Client: What surface does my nanobody cover on its target, a tetratricopeptide TPR_2 repeat protein from Nostocales?

Target sequence: MIKYEQGDKETAIKQWQKAMKIDNKSAEPILALAVALYTKGEQQQAYQLAETALKLDKNFADTNFLKKNLWGDKIIADTQKLLSTPKMKTLLSQLR

Starting nanobody: EVQLVESGGGLVQAGGSLRLSCVASGINANLDTMAWYRQPPGNERDWVATIVGITTVYADSVKGRFTVSRDNAKNTLYLQMNSLEPEDTATYYCWDIDKEIWGQGTLVTVSS

A model of the two together, with the target as the first chain:
């Protein structure tokens, strides 16, 4: 998260890749990667990854939950942008 | 420096199958977060599939037909393509998401 807040998205992605090697079913690094890819214009890829992450743990769609998991303000704002898209709103309405 | 080399492309008839390989080499090469893209003739690149750890996601146009996998012992990423259609004709690239490194590509031509 710190590298993302400093604008170094490439280093942040590498650190999340390491976390996924240790825990390959964690929703947190998958959602963080989806958000980073969304900001780089990889929308379809980001939607699919975000859907997968939220199916693993829907709590990551909640801003307060992200704050409790020490997500920084910049990545939270970018997450809100991704989840507010029509595509993600439809996907989220299908998760219960 | 990490380098990616695709292979396995060729001419195949519609309905056929083909398996592409992407070999990663270099110090610290790994395949944990990788994607396949394709560039049809005269068009921009399109996302095909992504693998992150054990999680795979696919573009809607290839779901059920294409499967991405990896063999870490060989530093090789695979794309198994089944039920190929002429619309799948493209140069296929593997892409390392964090390093933003592309391979040179391998041409797949699907004839009707």
């Amino acid at each position: 998260m710190i590298k993302y807040e400093q604008g170094d998205k490439e280093t942040a992605i590498k650190q999340w890749q390491k976390a996924m090697k240790i825990d390959n079913k964690s929703a947190e690094p998958i959602l963080a990667l989806a958000v980073a890819l969304y900001t780089k214009g990889e929308q379809q890829q980001a939607y699919q990854l975000a859907e997968t992450a939220l199916k693993l743990d829907k709590n990551f769609a909640d801003t307060n939950f992200l704050k409790k998991n020490l997500w920084g303000d910049k990545i939270i704002a970018d997450t809100q942008k991704l989840l507010s898209t029509p595509k993600m709103k439809t996907l989220l309405s299908q998760l219960r | 420096e990490v380098q990616l080399v695709e292979s396995g492309g060729g001419l195949v008839q519609a309905g056929g199958s083909l398996r592409l390989s992407c070999v990663a080499s270099g110090i610290n090469a790994n395949l944990d977060t990788m994607a396949w893209y394709r560039q049809p003739p005269g068009n921009e690149r399109d996302w095909v599939a992504t693998i992150v750890g054990i999680t795979t996601v696919y573009a809607d146009s290839v779901k059920g037909r294409f499967t991405v996998s990896r063999d870490n012992a060989k530093n090789t990423l695979y794309l198994q393509m089944n039920s190929l259609e002429p619309e799948d004709t493209a140069t296929y690239y593997c892409w390392d998401i964090d390093k933003e490194i592309w391979g040179q590509g391998t041409l797949v031509t699907v004839s009707s």

Consultant: A largely helical face, where the target's greasy Ile13, Ile30, Leu33 and Leu49 lie among polar residues such as Lys40, Glu42, Gln45 and Gln48. Numbering is sequential along each chain, with no antibody scheme. Every structure and binding effect here is computed, not measured.

Client: The binder's Val57, in CDR2, rests against the target's Gln48 and Leu49. Can I order V57A without worrying about losing binding?

Consultant: No, predicted binding drops sharply, and the mutant finds no reliable placement. Alanine probably leaves too little side chain to cover that patch. The start remains the running best.

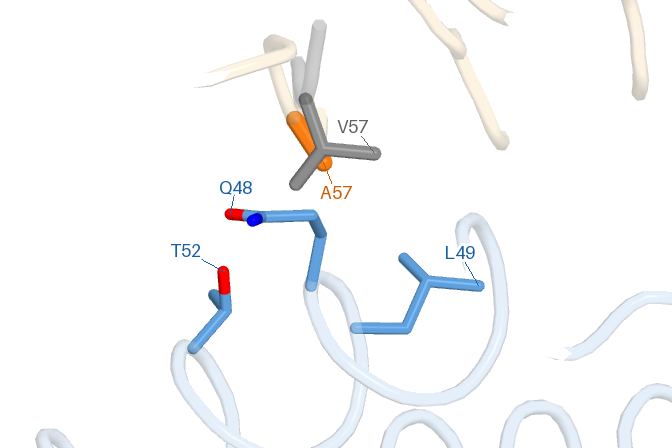
V57A beside the target's Gln48, Leu49 and Thr52, with the old side chain gray, the new one orange and target residues blue. The close-ups each come from a single predicted structure, whose polar contacts are dashed; the text counts only contacts that most of the models share.

Client: Ile97, in CDR3, grazes the target's Leu33, Leu37 and Gln45. Is the I97L mutant a stronger binder?

Consultant: No, it should bind about as well. Leucine brushes the target's Gln17, Leu37 and Gln45, apparently trading one light contact for another. Ile97 stays.

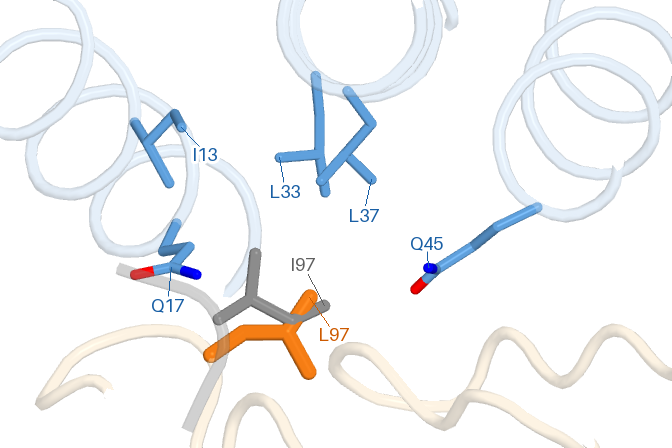
I97L with the target's Ile13, Gln17, Leu33, Leu37 and Gln45.

Client: Asp98, also in CDR3, lies against the target's Ile13, Lys14 and Gln17. Does D98L favour binding or disfavour it?

Consultant: The prediction favours it, making this the running best. Leucine meets the target's Ile13, Trp16 and Gln17. That partly greasy spot probably suits a hydrocarbon better than a carboxylate, which is costly to strip of water.

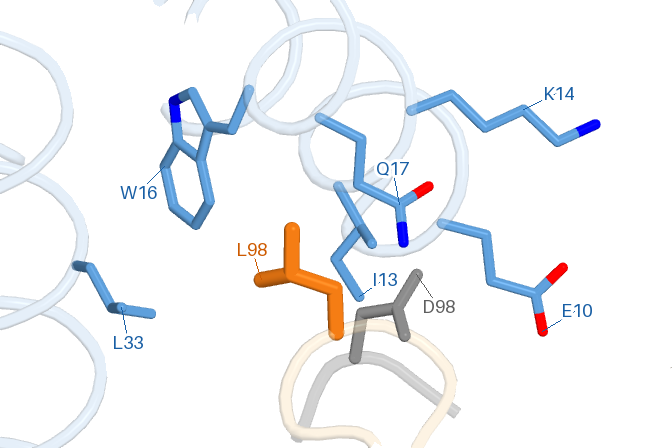
D98L with the target's Ile13, Lys14, Trp16 and Gln17.

Client: Neighbouring Lys99 has no lasting contact with the target. What would you anticipate from K99R?

Consultant: Essentially no change in predicted binding. Arginine keeps the charge and only skims the target's Ile13 and Gln17, seemingly too lightly to matter. Lys99 stays.

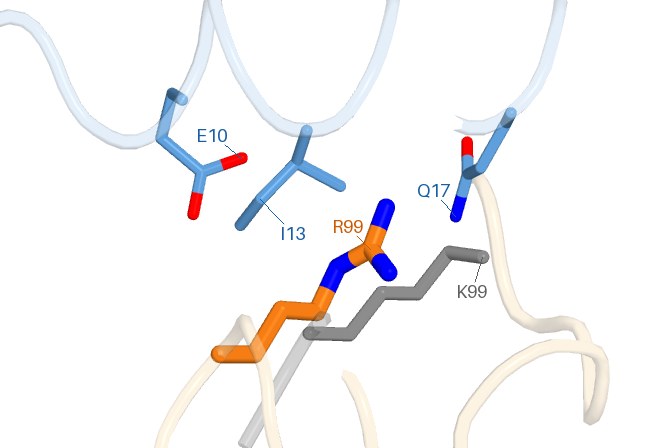
K99R with the target's Glu10, Ile13 and Gln17.

Client: In CDR2, Ile54 touches the target's Asn24 and Lys25, and Thr55 its Ile30 and Thr52. CDR3's Glu100 forms a salt bridge with its Lys40. After I54R, T55E and E100D, does the binder attach better?

Consultant: No, it is predicted to attach far less well, so the mutant is dropped. With no dependable arrangement to inspect, I cannot divide the blame between two new charges and a shortened acid.

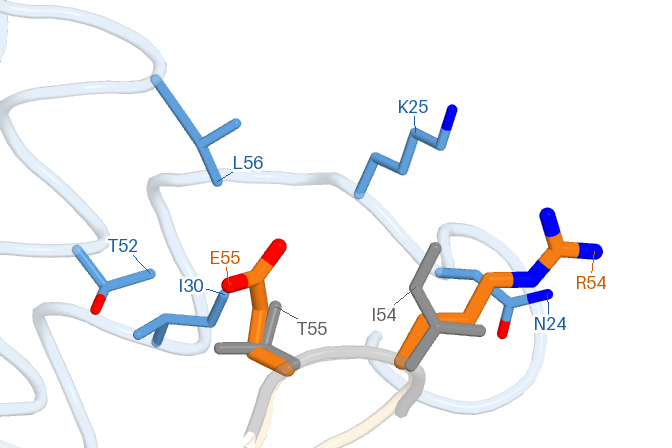
T55E and I54R overlaid on the earlier design's pose, with the target's Asn24, Lys25, Ile30 and Thr52.

Client: Val57 covers the target's Gln48 and Leu49, Tyr58 grazes its Gln48, and Leu98 meets its Ile13, Trp16 and Gln17. Do V57F, Y58W and L98Q make a weaker binder?

Consultant: Yes, far weaker in the prediction, with no convincing placement. Larger rings may crowd CDR2, or glutamine may forfeit leucine's greasy contact. None is kept.

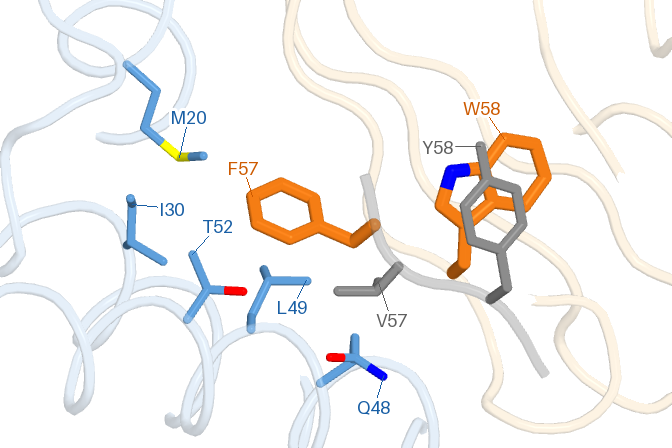
V57F and Y58W with the target's Ile30, Gln48, Leu49 and Thr52.

Client: With Thr55 on the target's Ile30 and Thr52, and Glu100 paired with its Lys40, can I safely order just T55E and E100D?

Consultant: No, binding is expected to fall steeply, and the complex is again unresolved. This loss does not require I54R, but the pair's effects remain entangled. The running best stands.

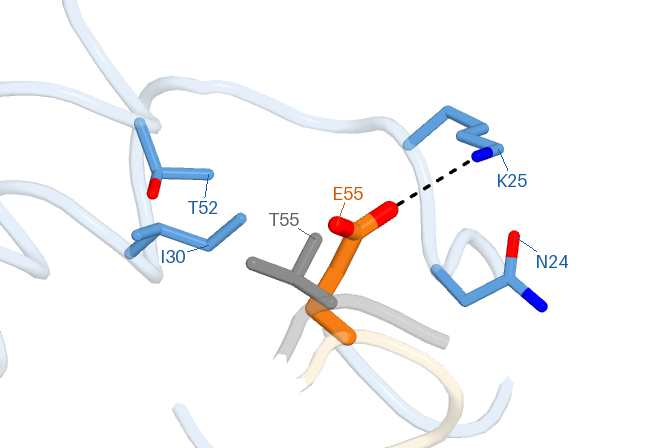
T55E with the target's Asn24, Lys25, Ile30 and Thr52.

Client: CDR2's Ala59 skims the target's Gln44, Ile97 now rests on its Leu33, and Leu98 on its Ile13, Trp16 and Gln17. Is the A59S, I97R, L98Y mutant stronger?

Consultant: No, it is predicted to be much weaker and is set aside. No trustworthy pose emerges. Arginine's charge beside a target leucine is one plausible cause, though nothing isolates it.

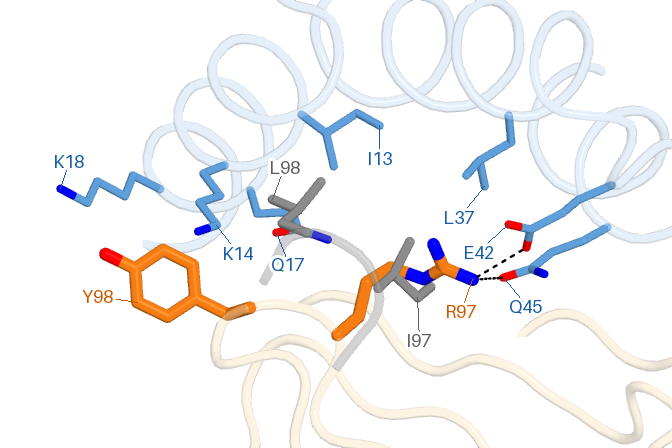
I97R and L98Y with the target's Ile13, Gln17, Leu37 and Gln45.

Client: Thr55 contacts the target's Ile30 and Thr52, Val57 its Gln48 and Leu49, and Ile97 its Leu33. Do T55S, V57P and I97T favour binding?

Consultant: The prediction strongly disfavours them and leaves the placement uncertain. Serine and threonine offer less greasy surface than the residues they replace, and proline restricts the backbone, so any could contribute. None carries forward.

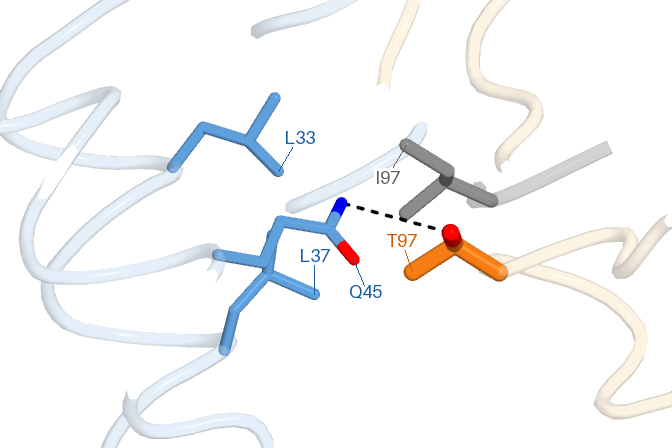
I97T with the target's Leu33, Leu37 and Gln45.

Client: Ile54 lies on the target's Asn24 and Lys25, Ala59 skims its Gln44, and CDR3's Trp95 touches its Leu37. What would you anticipate from I54R, A59F and W95Q?

Consultant: A predicted improvement, and all three join the running best. Arg54 keeps the target's Asn24, Phe59 settles against its Gln44, and Gln95 makes no lasting contact. The ring's fuller contact could explain the gain, but the credit belongs to the set.

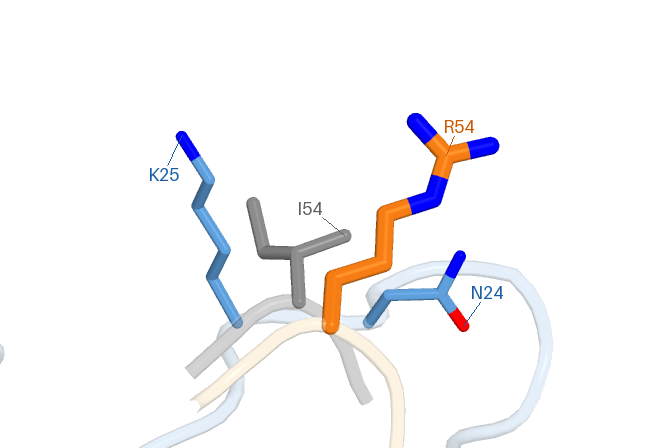
I54R with the target's Asn24 and Lys25.

Client: Arg54 now meets the target's Asn24, Thr55 its Ile30 and Thr52, and Val57 its Gln48 and Leu49. After R54S, T55W and V57T, does the binder attach better?

Consultant: No, far less well by prediction, without a credible pose. Tryptophan may be too bulky, or threonine, though shaped like valine, too polar beside the target's Leu49. The running best is unchanged.

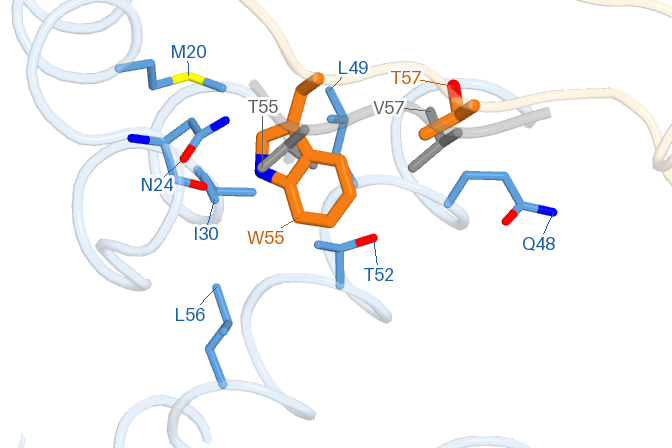
T55W and V57T with the target's Ile30, Gln48, Leu49 and Thr52.

Client: CDR2's Thr50 hydrogen-bonds to the target's Gln45 and touches its Leu49, while Phe59 leans on its Gln44. Do T50W and F59Q weaken binding?

Consultant: Yes, greatly in the prediction, and no placement is convincing. Tryptophan removes threonine's hydroxyl and adds bulk, while glutamine gives up the ring. Either might hurt, and both are discarded.

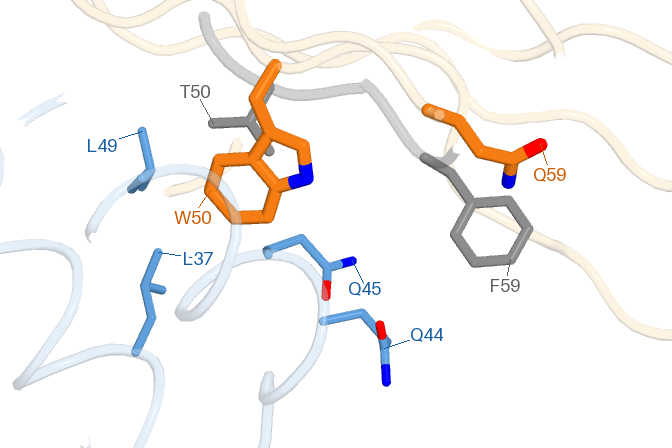
T50W and F59Q with the target's Leu37, Gln44, Gln45 and Leu49.

Client: Thr55 sits on the target's Ile30 and Thr52, Val57 on its Gln48 and Leu49, and Leu98 now on just its Ile13. Can I order T55L, V57L and L98W without losing binding?

Consultant: No, predicted binding drops, so they are not kept. Leu55 adds the target's Met20, and Trp98 adds its Ala36, Leu37 and Lys40, but Leu57 trades its Leu49 for Gln45. Elsewhere the binder gains a salt bridge and a backbone hydrogen bond, yet its Tyr37, Trp47 and Thr50 lose close contact with the target's Glu42, Gln48 and Leu49, respectively. The larger side chains may shift the binder out of its fit.

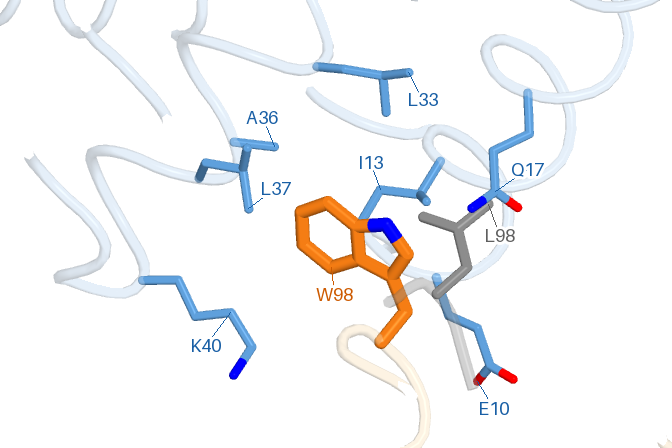
L98W with the target's Ile13, Ala36, Leu37 and Lys40.

Client: Glu100 still pairs with the target's Lys40. Is E100D alone a stronger binder?

Consultant: No, it should bind about as well. The shorter aspartate loses the salt bridge, which suggests that pairing contributes little in this design. Glu100 stays.

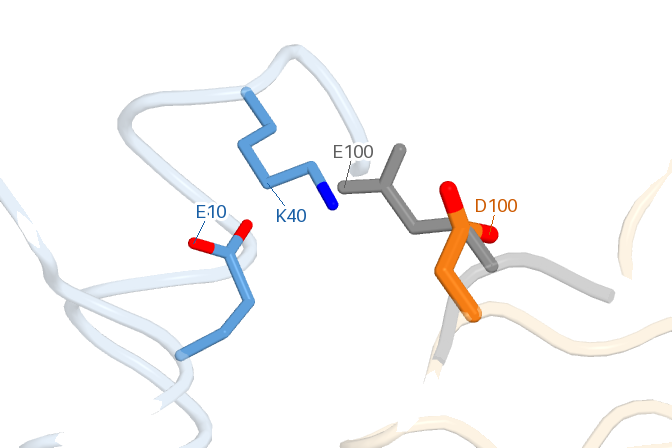
E100D with the target's Glu10 and Lys40.

Client: Val57 still covers the target's Gln48 and Leu49. Does V57P alone favour binding?

Consultant: The prediction heavily disfavours it. Proline keeps both contacts, but the binder's Thr50 loses the target's Leu49, Thr55 loses its Ile30, and Arg54 nears its like-charged Lys25. Proline probably distorts CDR2, so valine stays.

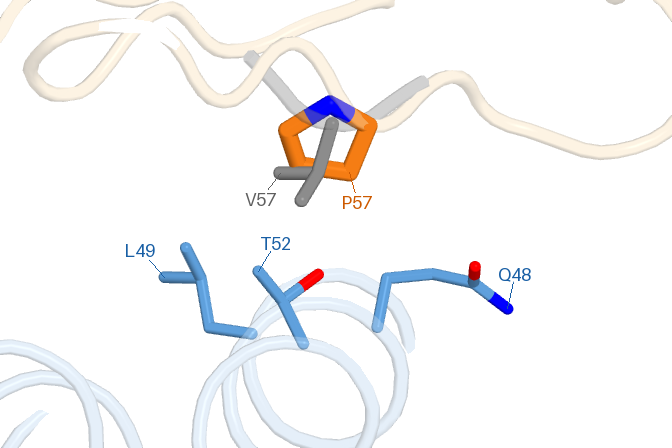
V57P with the target's Gln48, Leu49 and Thr52.

Client: CDR1's Thr33 now touches the target's Leu33, Arg54 its Asn24, and Val57 its Gln48 and Leu49. What would you anticipate from T33R, R54V and V57E?

Consultant: A large predicted decline, with no reliable complex. Charges at binder positions 33 and 57 would both face target leucines, a plausible but unseparated cause. The mutant is dropped.

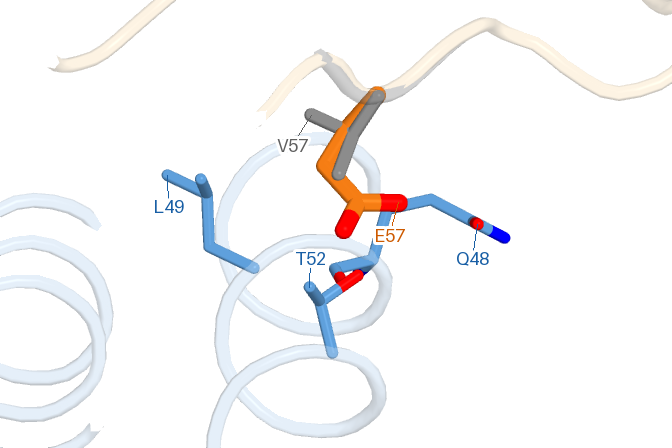
V57E overlaid on the earlier design's pose, with the target's Gln48, Leu49 and Thr52.

Client: CDR1's Asn28 has no persistent target contact, and Thr55 rests on the target's Ile30 and Thr52. After N28G and T55E, does the binder attach better?

Consultant: Yes, it is predicted to attach better and becomes the running best. Gly28 makes no lasting contact, while Glu55 keeps both partners and reaches the target's Leu56, perhaps through its longer hydrocarbon stem. The binder's Asp60 gains a salt bridge to the target's Lys87, and Arg54 leaves its Asn24. Neither substitution earns sole credit, and the contacts do not explain why T55E fares so differently in the earlier combinations.

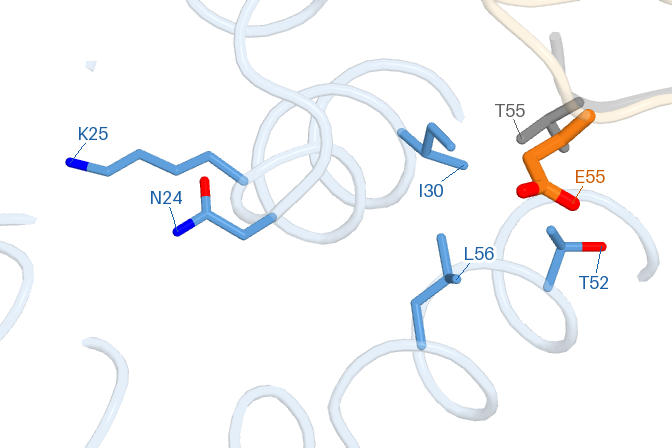
T55E with the target's Ile30, Thr52 and Leu56.

Client: Which design is best overall?

Consultant: That one, carrying N28G, I54R, T55E, A59F, W95Q and D98L. Its predicted binding is far better than the start's, with a confidently modelled interface.

Final sequence: EVQLVESGGGLVQAGGSLRLSCVASGIGANLDTMAWYRQPPGNERDWVATIVGRETVYFDSVKGRFTVSRDNAKNTLYLQMNSLEPEDTATYYCQDILKEIWGQGTLVTVSS

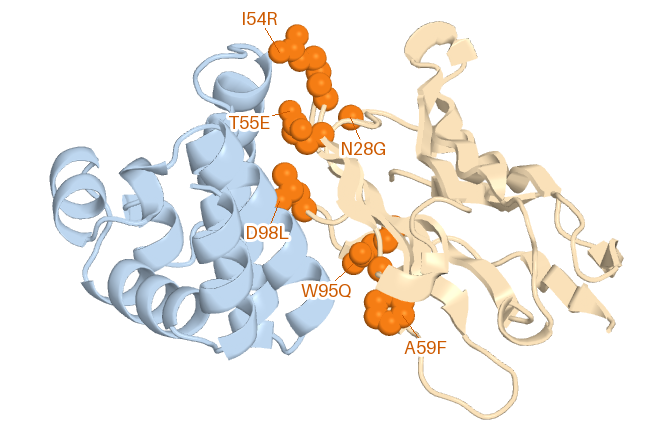
The final complex, target pale blue and binder pale orange, with side chains that differ from the start as orange spheres.

Client: So what does this target want from a binder?

Consultant: The predictions favour a compact, branched valine at binder position 57 against the target's Gln48 and Leu49, and leucine over aspartate at 98 against its Ile13.

They retain the binder's Tyr37, Thr50 and Lys63 as hydrogen-bond partners for the target's Glu42, Gln45 and Gln48, with Trp47 across the nearby glutamines and Val52 on the target's Met20 and Ile30, though none is tested alone. Phe59 on the target's Gln44 and Glu55 on its Ile30, Thr52 and Leu56 are favoured only within their combinations. The salt bridge to its Lys40 looks dispensable.

The predictions argue most clearly against alanine or proline at 57. More tentatively, they discourage added bulk at 50, 55 and 57, and charges at 33, 57 and 97, which face target leucines.